Edits to a nanobody directed at a cyclic nucleotide-binding protein

The target was a cyclic nucleotide-binding domain-containing protein from Hyphomicrobiales, possibly one domain of the full protein. The site lay near the start of the chain, across glutamate-rich helices and the loop between them. All effects on binding described here, like the structures, came from a predictive model rather than from laboratory measurement.

Target sequence: MSLESDMEVLGEVPLFQELSRDQLRLLAFGAEHRALRAGEILFRAEARADAGFVVASGEVHLVEGEGEERRIAMTVGRGTLLGEMALMADTRRPSSAVTATDCDFIRISRPLFRRMLQEYPEIAVILHQRIRDDFLAMAHRILELNDVFDYDEDDDTPAGPRE

Starting nanobody sequence: QVQLQESGGGSVQAGGSLTLSCAASGYIDRIRAMGWFRQAPGKENEGVAAIGTFSGRTTYADSVKGRFTISRDNAKDTVYLRMNSLKPEDTAIYYCASGRNANLLRTTPNYWGQGTQVTVSS

The two are predicted to dock like this:
């Protein structure tokens, strides 16, 4: 695995879209690699989260529920950051992550992420804002199960070349 | 602000070859990929090929795999699309594109060129 290859994968993560080349390089250089075979557990629900994981290759099941109620809630692949909130705060995993295939991961510890913010404090506002917006979007979707909300959150997907 | 300038479009007979180029200028520090999209008459815009800024990882649409090759210069500000074994179905306006997400073909590009016409006649 080369530094350039790791920077390419990190560059696929939407949260990191606004990072400069030097900021991506800092994350890639300080990150750790982890490889798991299919069917292995990356992390368990309720475990303390001290790092985010970027899927560099393969597919991962996010599993919710316990015992007989266990179910696959999502399947994600390359370019997905698991545990975005763990980069900012001491949290717990909301679900288990189990590999569906052989996978490679790039592990970004909270200390590494904080070091990047300390070295490049101008990005801290941008990233906090992005994480806050992701959280608010999730909260609004949960609250849409309550009929008292009339608002829709707009999807901020840009248009194609002839828009 | 990034500017993309295409060149190399034109007409060619089926089975022929053509090479497009795209030069990027301006503030390119956060460009993570460059590549090509195309729009044929009456069809939607489709991704063709992309190359990543850092590792040079390439991706291709299934319809062009084995026939088209994307590459870049050593300075990483000019990309080329070599198109071999051209078919009439490849007739389209080809747009250079670049993005701040390295997965260019599966995200919305941030910058677009003006487009260059490629016509493949029978």
């Amino acid at each position: 695995m080369s530094l350039e290859s790791d920077m390419e994968v990190l560059g696929e993560v939407p949260l990191f879209q606004e990072l400069s080349r030097d900021q991506l390089r800092l994350l890639a250089f300080g990150a750790e690699h982890r490889a798991l075979r299919a069917g292995e557990i990356l992390f368990r629900a309720e475990a303390r989260a001290d790092a985010g994981f970027v899927v560099a290759s393969g597919e991962v099941h996010l599993v919710e529920g316990e015992g007989e109620e266990r179910r696959i809630a999502m399947t994600v692949g390359r370019g997905t950051l698991l545990g975005e909130m763990a980069l900012m705060a001491d949290t717990r995993r909301p679900s288990s992550a189990v590999t569906a295939t052989d996978c490679d991961f790039i592990r970004i510890s909270r200390p590494l992420f904080r070091r990047m913010l300390q070295e490049y404090p101008e990005i801290a506002v941008i990233l906090h804002q992005r994480i806050r917006d992701d959280f608010l979007a999730m909260a609004h979707r949960i609250l849409e199960l309550n009929d008292v909300f009339d608002y829709d959150e707009d999807d901020d997907t840009p248009a194609g070349p002839r828009e | 602000q990034v500017q993309l300038q295409e060149s190399g479009g034109g007409s060619v007979q089926a089975g022929g070859s053509l090479t497009l180029s795209c030069a990027a200028s301006g503030y390119i520090d956060r460009i993570r990929a460059m590549g090509w999209f195309r729009q044929a008459p009456g069809k939607e815009n489709e991704g063709v090929a992309a190359i990543g800024t850092f590792s040079g990882r390439t991706t291709y649409a299934d319809s062009v795999k084995g026939r088209f090759t994307i590459s870049r210069d050593n300075a990483k500000d000019t990309v080329y699309l070599r198109m071999n074994s051209l078919k009439p179905e490849d007739t389209a306006i080809y747009y250079c594109a670049s993005g701040r997400n390295a997965n260019l073909l599966r995200t919305t590009p941030n910058y677009w060129g003006q487009g260059t016409q490629v016509t493949v006649s029978s």

Residues were numbered sequentially along each chain. In the starting model, the binder's CDR1 loop lay against the target between Phe16 and Leu24, CDR2 covered the helix around target Glu8, and CDR3 reached target Gly11, Glu12 and Glu18.

1. With N101T in CDR3, the binder was predicted to bind the target far less readily. Asn101 had rested against target Glu12 and hydrogen-bonded to its backbone. The variant could not be placed reliably, but the shorter, branched threonine may have been unable to reach that backbone.

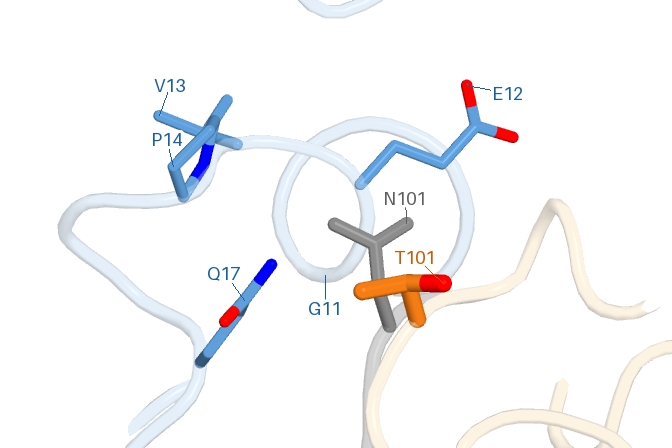
Close-up of N101T, with the old side chain in gray, the new one in orange, and target Gly11, Glu12, Val13, Pro14 and Gln17 in blue. These views use one predicted model apiece and draw its polar contacts as dashes; the text counts only contacts that most of the models share.

2. Grafting G52S onto CDR2 of the starting design greatly loosened its predicted grip. Gly52 had only grazed target Glu8, and the variant had no dependable pose, so the contacts did not explain the loss. A side chain may have crowded the loop or disfavored a backbone shape open to glycine.

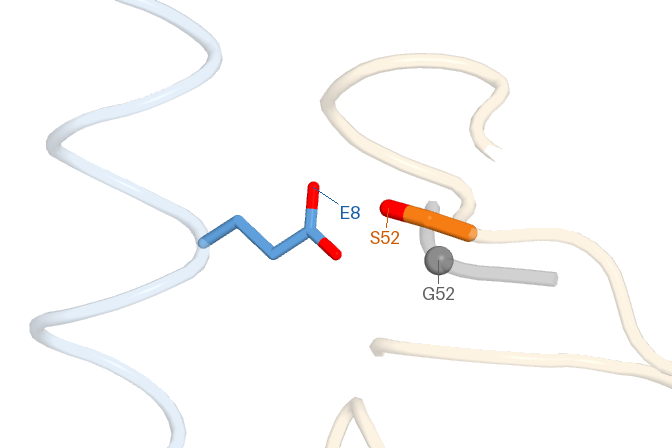
Close-up of G52S beside target Glu8.

3. According to the prediction, A102I in CDR3 made binding much weaker. Ala102 had sat against target Gly11 and Glu12, with a backbone-to-backbone hydrogen bond to Gly11. The model found no convincing placement with isoleucine, whose bulk probably prevented so close an approach.

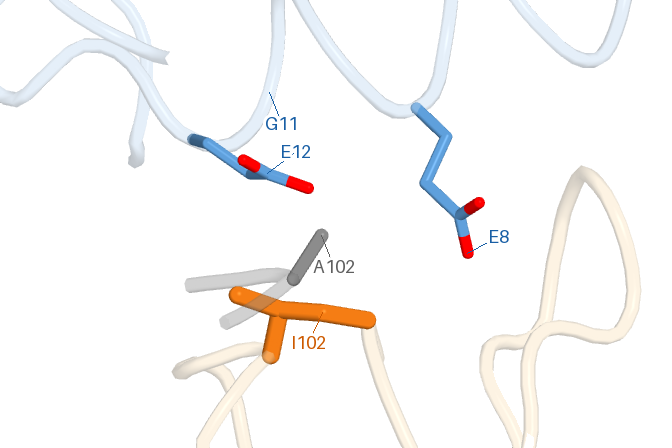
Close-up of A102I with target Glu8, Gly11 and Glu12.

4. When R30G was made in CDR1, modelled binding was severely compromised, and the starting design remained the best design so far. Arg30 had hydrogen-bonded to the backbone of target Glu18 and lain along Leu19 and Ser20. The variant's position was uncertain, but glycine had no side chain with which to hold this target loop.

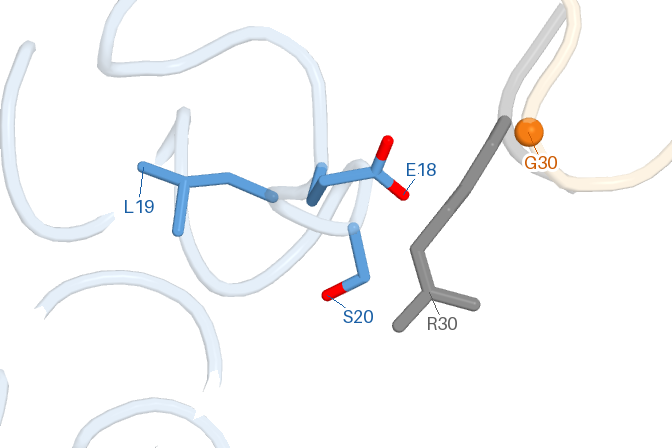
Close-up of R30G with target Glu18, Leu19 and Ser20.

5. Carrying N101Y, the binder was expected to engage the target far less readily. No trustworthy pose emerged to show what replaced the contacts of Asn101 with target Glu12. Since both a small and a large hydroxyl-bearing residue fared badly, the length and geometry of the asparagine amide probably mattered.

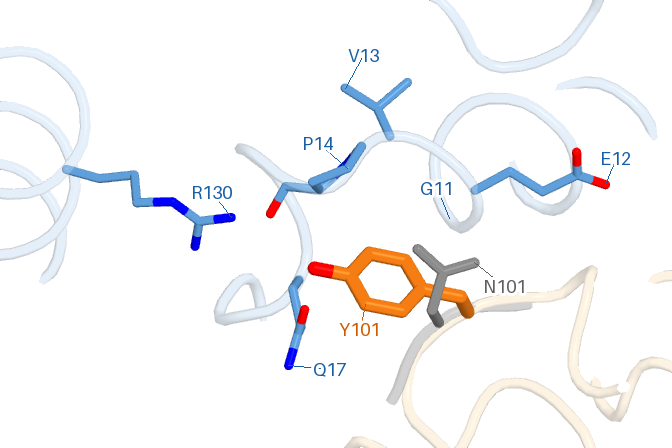
Close-up of N101Y laid onto the earlier design's pose, with target Gly11 to Pro14, Gln17 and Arg130.

6. Adding S55R to CDR2 of the starting design loosened its computed grip. Ser55 had touched target Glu4 and Glu8, hydrogen-bonding to Glu8 through both side chain and backbone. Arginine kept the backbone bond, lost the side-chain bond and exchanged Glu4 for Ser5. A backbone bond to Glu8 also passed from binder Thr53 to Arg57, which gained a salt bridge with target Glu12, while binder Asp29 met target Ser20. Despite these gains and a complementary charge, arginine may have been too long to settle against the helix.

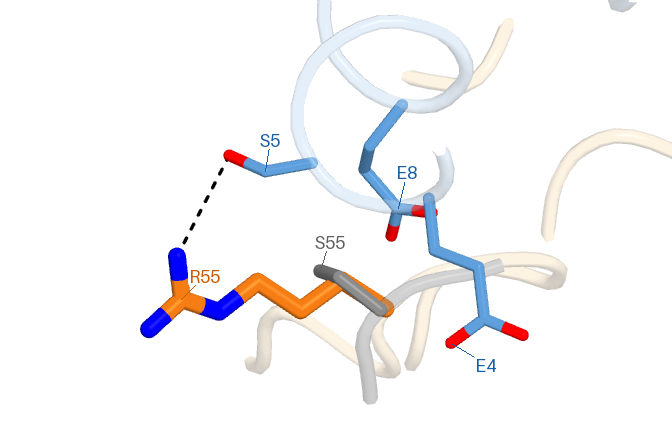
Close-up of S55R with target Glu4, Ser5 and Glu8.

7. In the prediction, S55V made binding stronger, and this variant became the best design so far. Valine gave up the serine hydroxyl's bond to target Glu8 but kept the backbone bond, and it touched Ser5 as well as Glu4 and Glu8. Binder Asp29 gained a hydrogen bond to the backbone of target Arg21. Binder Arg57 again replaced Thr53 in bonding to Glu8, so that shift alone could not explain the improvement. A compact nonpolar side chain probably fitted this helix face better than serine or arginine.

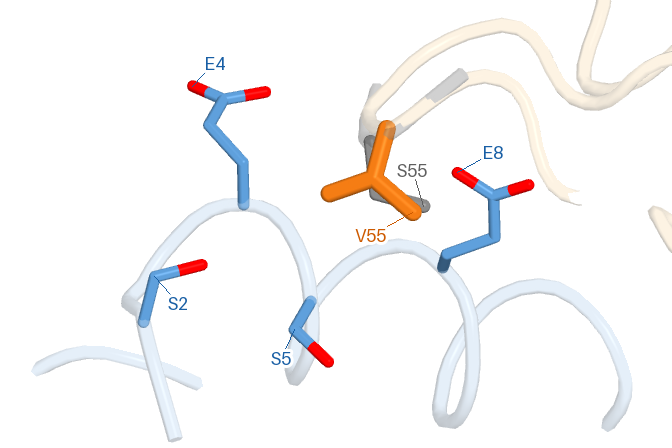
Close-up of S55V with target Ser2, Glu4, Ser5 and Glu8.

8. When F54R was made in CDR2 of the S55V design, predicted binding was badly impaired. Phe54 had nestled among target Glu4, Met7, Glu8, Arg21 and Leu24, with its backbone bonded to Glu8. Arginine yielded no reliable complex, and its charge was probably ill suited to the nonpolar Met7 and Leu24 and the positive Arg21.

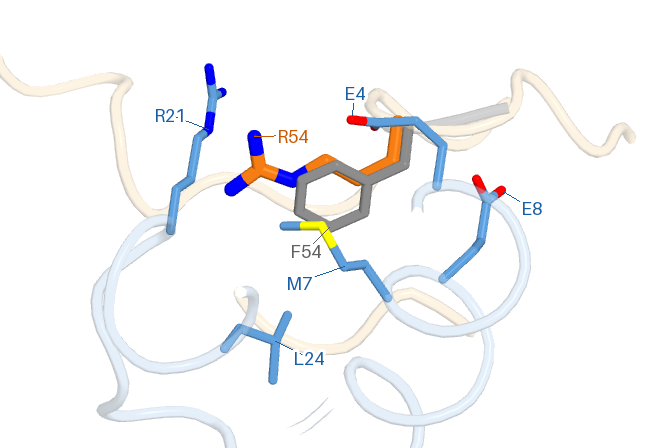
Close-up of F54R laid onto the earlier design's pose, with target Glu4, Met7, Glu8, Arg21 and Leu24.

9. With F54M, the S55V design was predicted to bind far less readily. Methionine preserved the nonpolar character of the position, yet the model could not settle on a pose. This suggested that the patch between the target helices favored the broad, rigid ring of phenylalanine over a flexible hydrophobic chain.

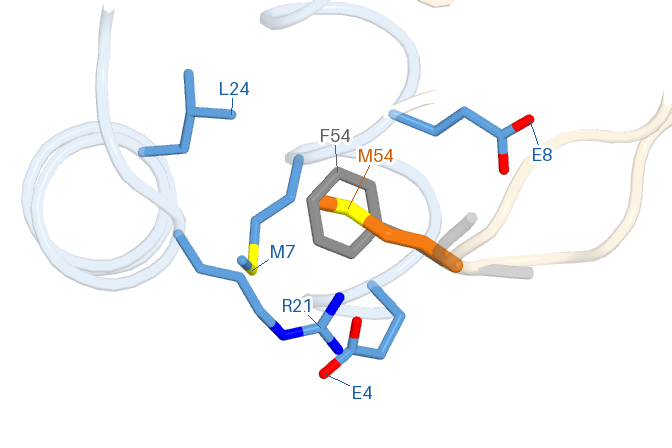
Close-up of F54M with target Glu4, Met7, Glu8, Arg21 and Leu24.

10. Grafting R30K and R32K together onto CDR1 of the best design so far improved its modelled grip, and both were carried forward. Lys30 formed a salt bridge with target Glu18, giving up the arginine's bond to that residue's backbone and its contact with Ser20. Arg32 had bonded to the backbones of target Phe16 and Leu19, whereas Lys32 bonded to those of Gln17 and Leu19, stayed against Leu24, and also touched Gly11 and Gln17. Binder Arg100 gained packing against Glu18, while binder Asp29 lost its side-chain bond to target Arg21. The shorter cations may have fitted the target loop better, although neither edit was tested alone.

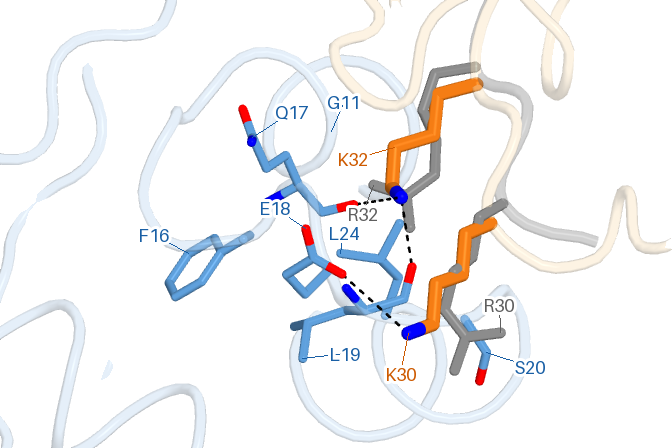
Close-up of R30K and R32K with target Gly11, Phe16 to Ser20, and Leu24.

11. By the model's estimate, A102G made binding stronger, and it joined S55V, R30K and R32K in the best design so far. Glycine kept the backbone bond to target Gly11 but shed the alanine's packing against Gly11 and Glu12, and binder Lys32 lost its packing against target Gln17. These losses did not account for the gain. Removing the methyl group may have eased crowding or let CDR3 adopt a less strained shape.

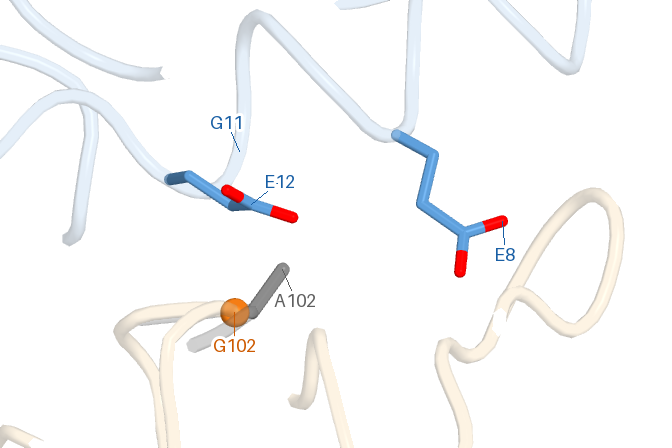
Close-up of A102G with target Glu8, Gly11 and Glu12.

12. When N101Y and N103H were made together in CDR3, computed binding was severely compromised. Asn101 had bonded to the backbone of target Glu12, a residue that Asn103 by then only brushed, and the variant lacked a credible pose. N101Y had already been damaging alone and was the likelier cause, leaving the effect of histidine unknown.

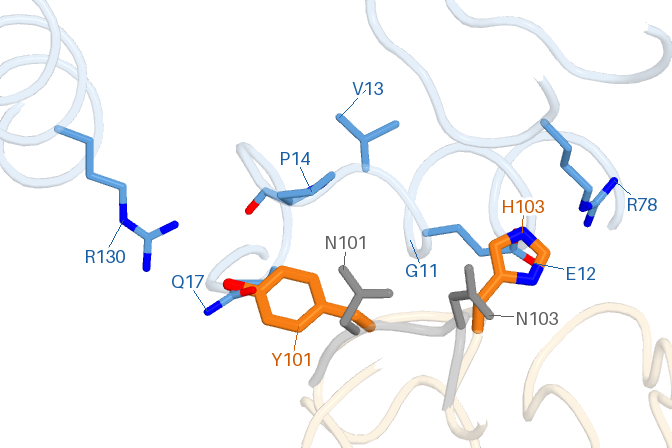
Close-up of N101Y and N103H laid onto the earlier design's pose, with target Gly11 to Pro14, Gln17, Arg78 and Arg130.

13. Bearing D29H in CDR1, the binder was predicted to bind much less readily. Asp29 had rested on target Ser20 and shared a backbone-to-backbone hydrogen bond with Arg21. The new contacts could not be established, but a small acidic residue may have suited the neighborhood of that arginine better than a bulkier, mostly neutral ring.

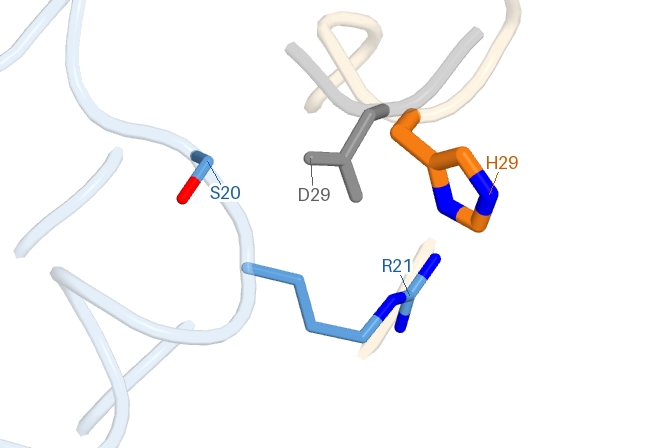
Close-up of D29H laid onto the earlier design's pose, with target Ser20 and Arg21.

14. Introducing G102E into the best design so far greatly loosened its predicted grip. Glutamate retained the glycine's backbone bond to target Gly11 and added contacts with Glu8, Gly11 and Glu12, but brought its negative charge close to Glu8. Binder Arg57 came against Glu8, while binder Phe54 and Val55 lost their backbone bonds to it and Phe54 also lost its packing there. Repulsion and added bulk probably disturbed the hold of CDR2 on the helix.

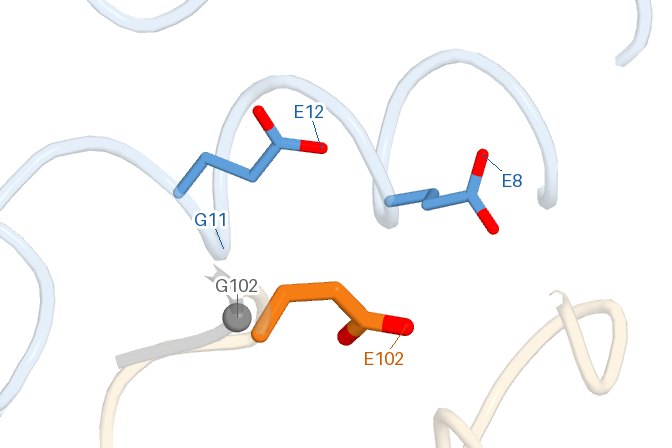
Close-up of G102E with target Glu8, Gly11 and Glu12.

15. In the prediction, G56I in CDR2 combined with N101V in CDR3 made binding far weaker. The Gly56 backbone had bonded to target Glu8, and Asn101 to the backbone of target Glu12. The variant could not be positioned with confidence. Isoleucine may have distorted CDR2, and valine lacked a hydrogen-bonding side chain, but their effects could not be separated.

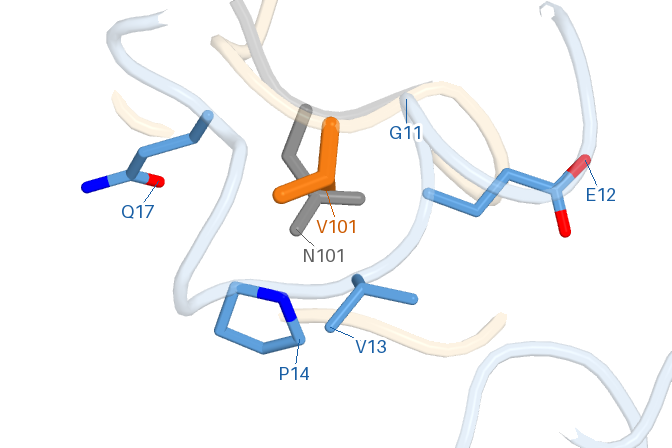
Close-up of N101V with target Gly11, Glu12, Val13, Pro14 and Gln17.

The best design overall was variant 11, carrying R30K, R32K, S55V and A102G. It was predicted to bind far better than the starting design, and its interface was modelled with confidence.

Final sequence: QVQLQESGGGSVQAGGSLTLSCAASGYIDKIKAMGWFRQAPGKENEGVAAIGTFVGRTTYADSVKGRFTISRDNAKDTVYLRMNSLKPEDTAIYYCASGRNGNLLRTTPNYWGQGTQVTVSS

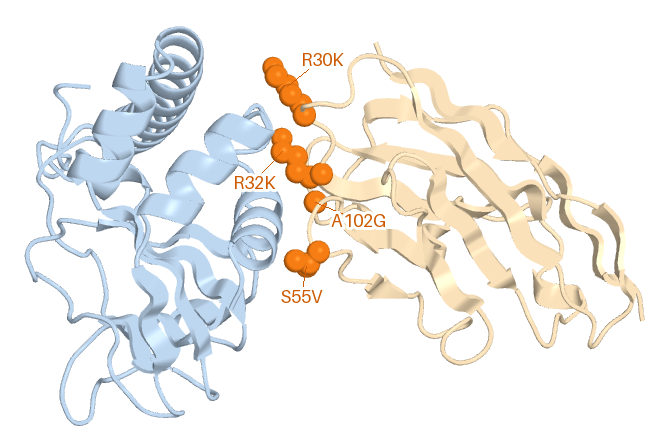
The whole final complex, with the target in pale blue, the binder in pale orange and the side chains that differ from the start as orange spheres.

Taken together, the predictions favored a binder with an aromatic Phe54 against target Met7 and Leu24, a compact nonpolar Val55, and a backbone from Phe54 to Arg57 that hydrogen-bonded to target Glu8. In CDR1 they favored a small acidic Asp29 and, as a pair, Lys30 and Lys32, which engaged target Glu18 and the neighboring loop backbone. In CDR3 they favored the amide of Asn101 and a glycine at 102, bonded to the backbones of target Glu12 and Gly11. Salt bridges from binder Arg57, framework Lys76 and Arg100 to target Glu12, Glu4 and Glu18, respectively, completed the modelled interface, although those positions were never edited. The predictions argued against replacing binder Gly52, Phe54 or Asn101, removing the side chain at 30, putting a long cation at 55, or placing bulk or negative charge at 102.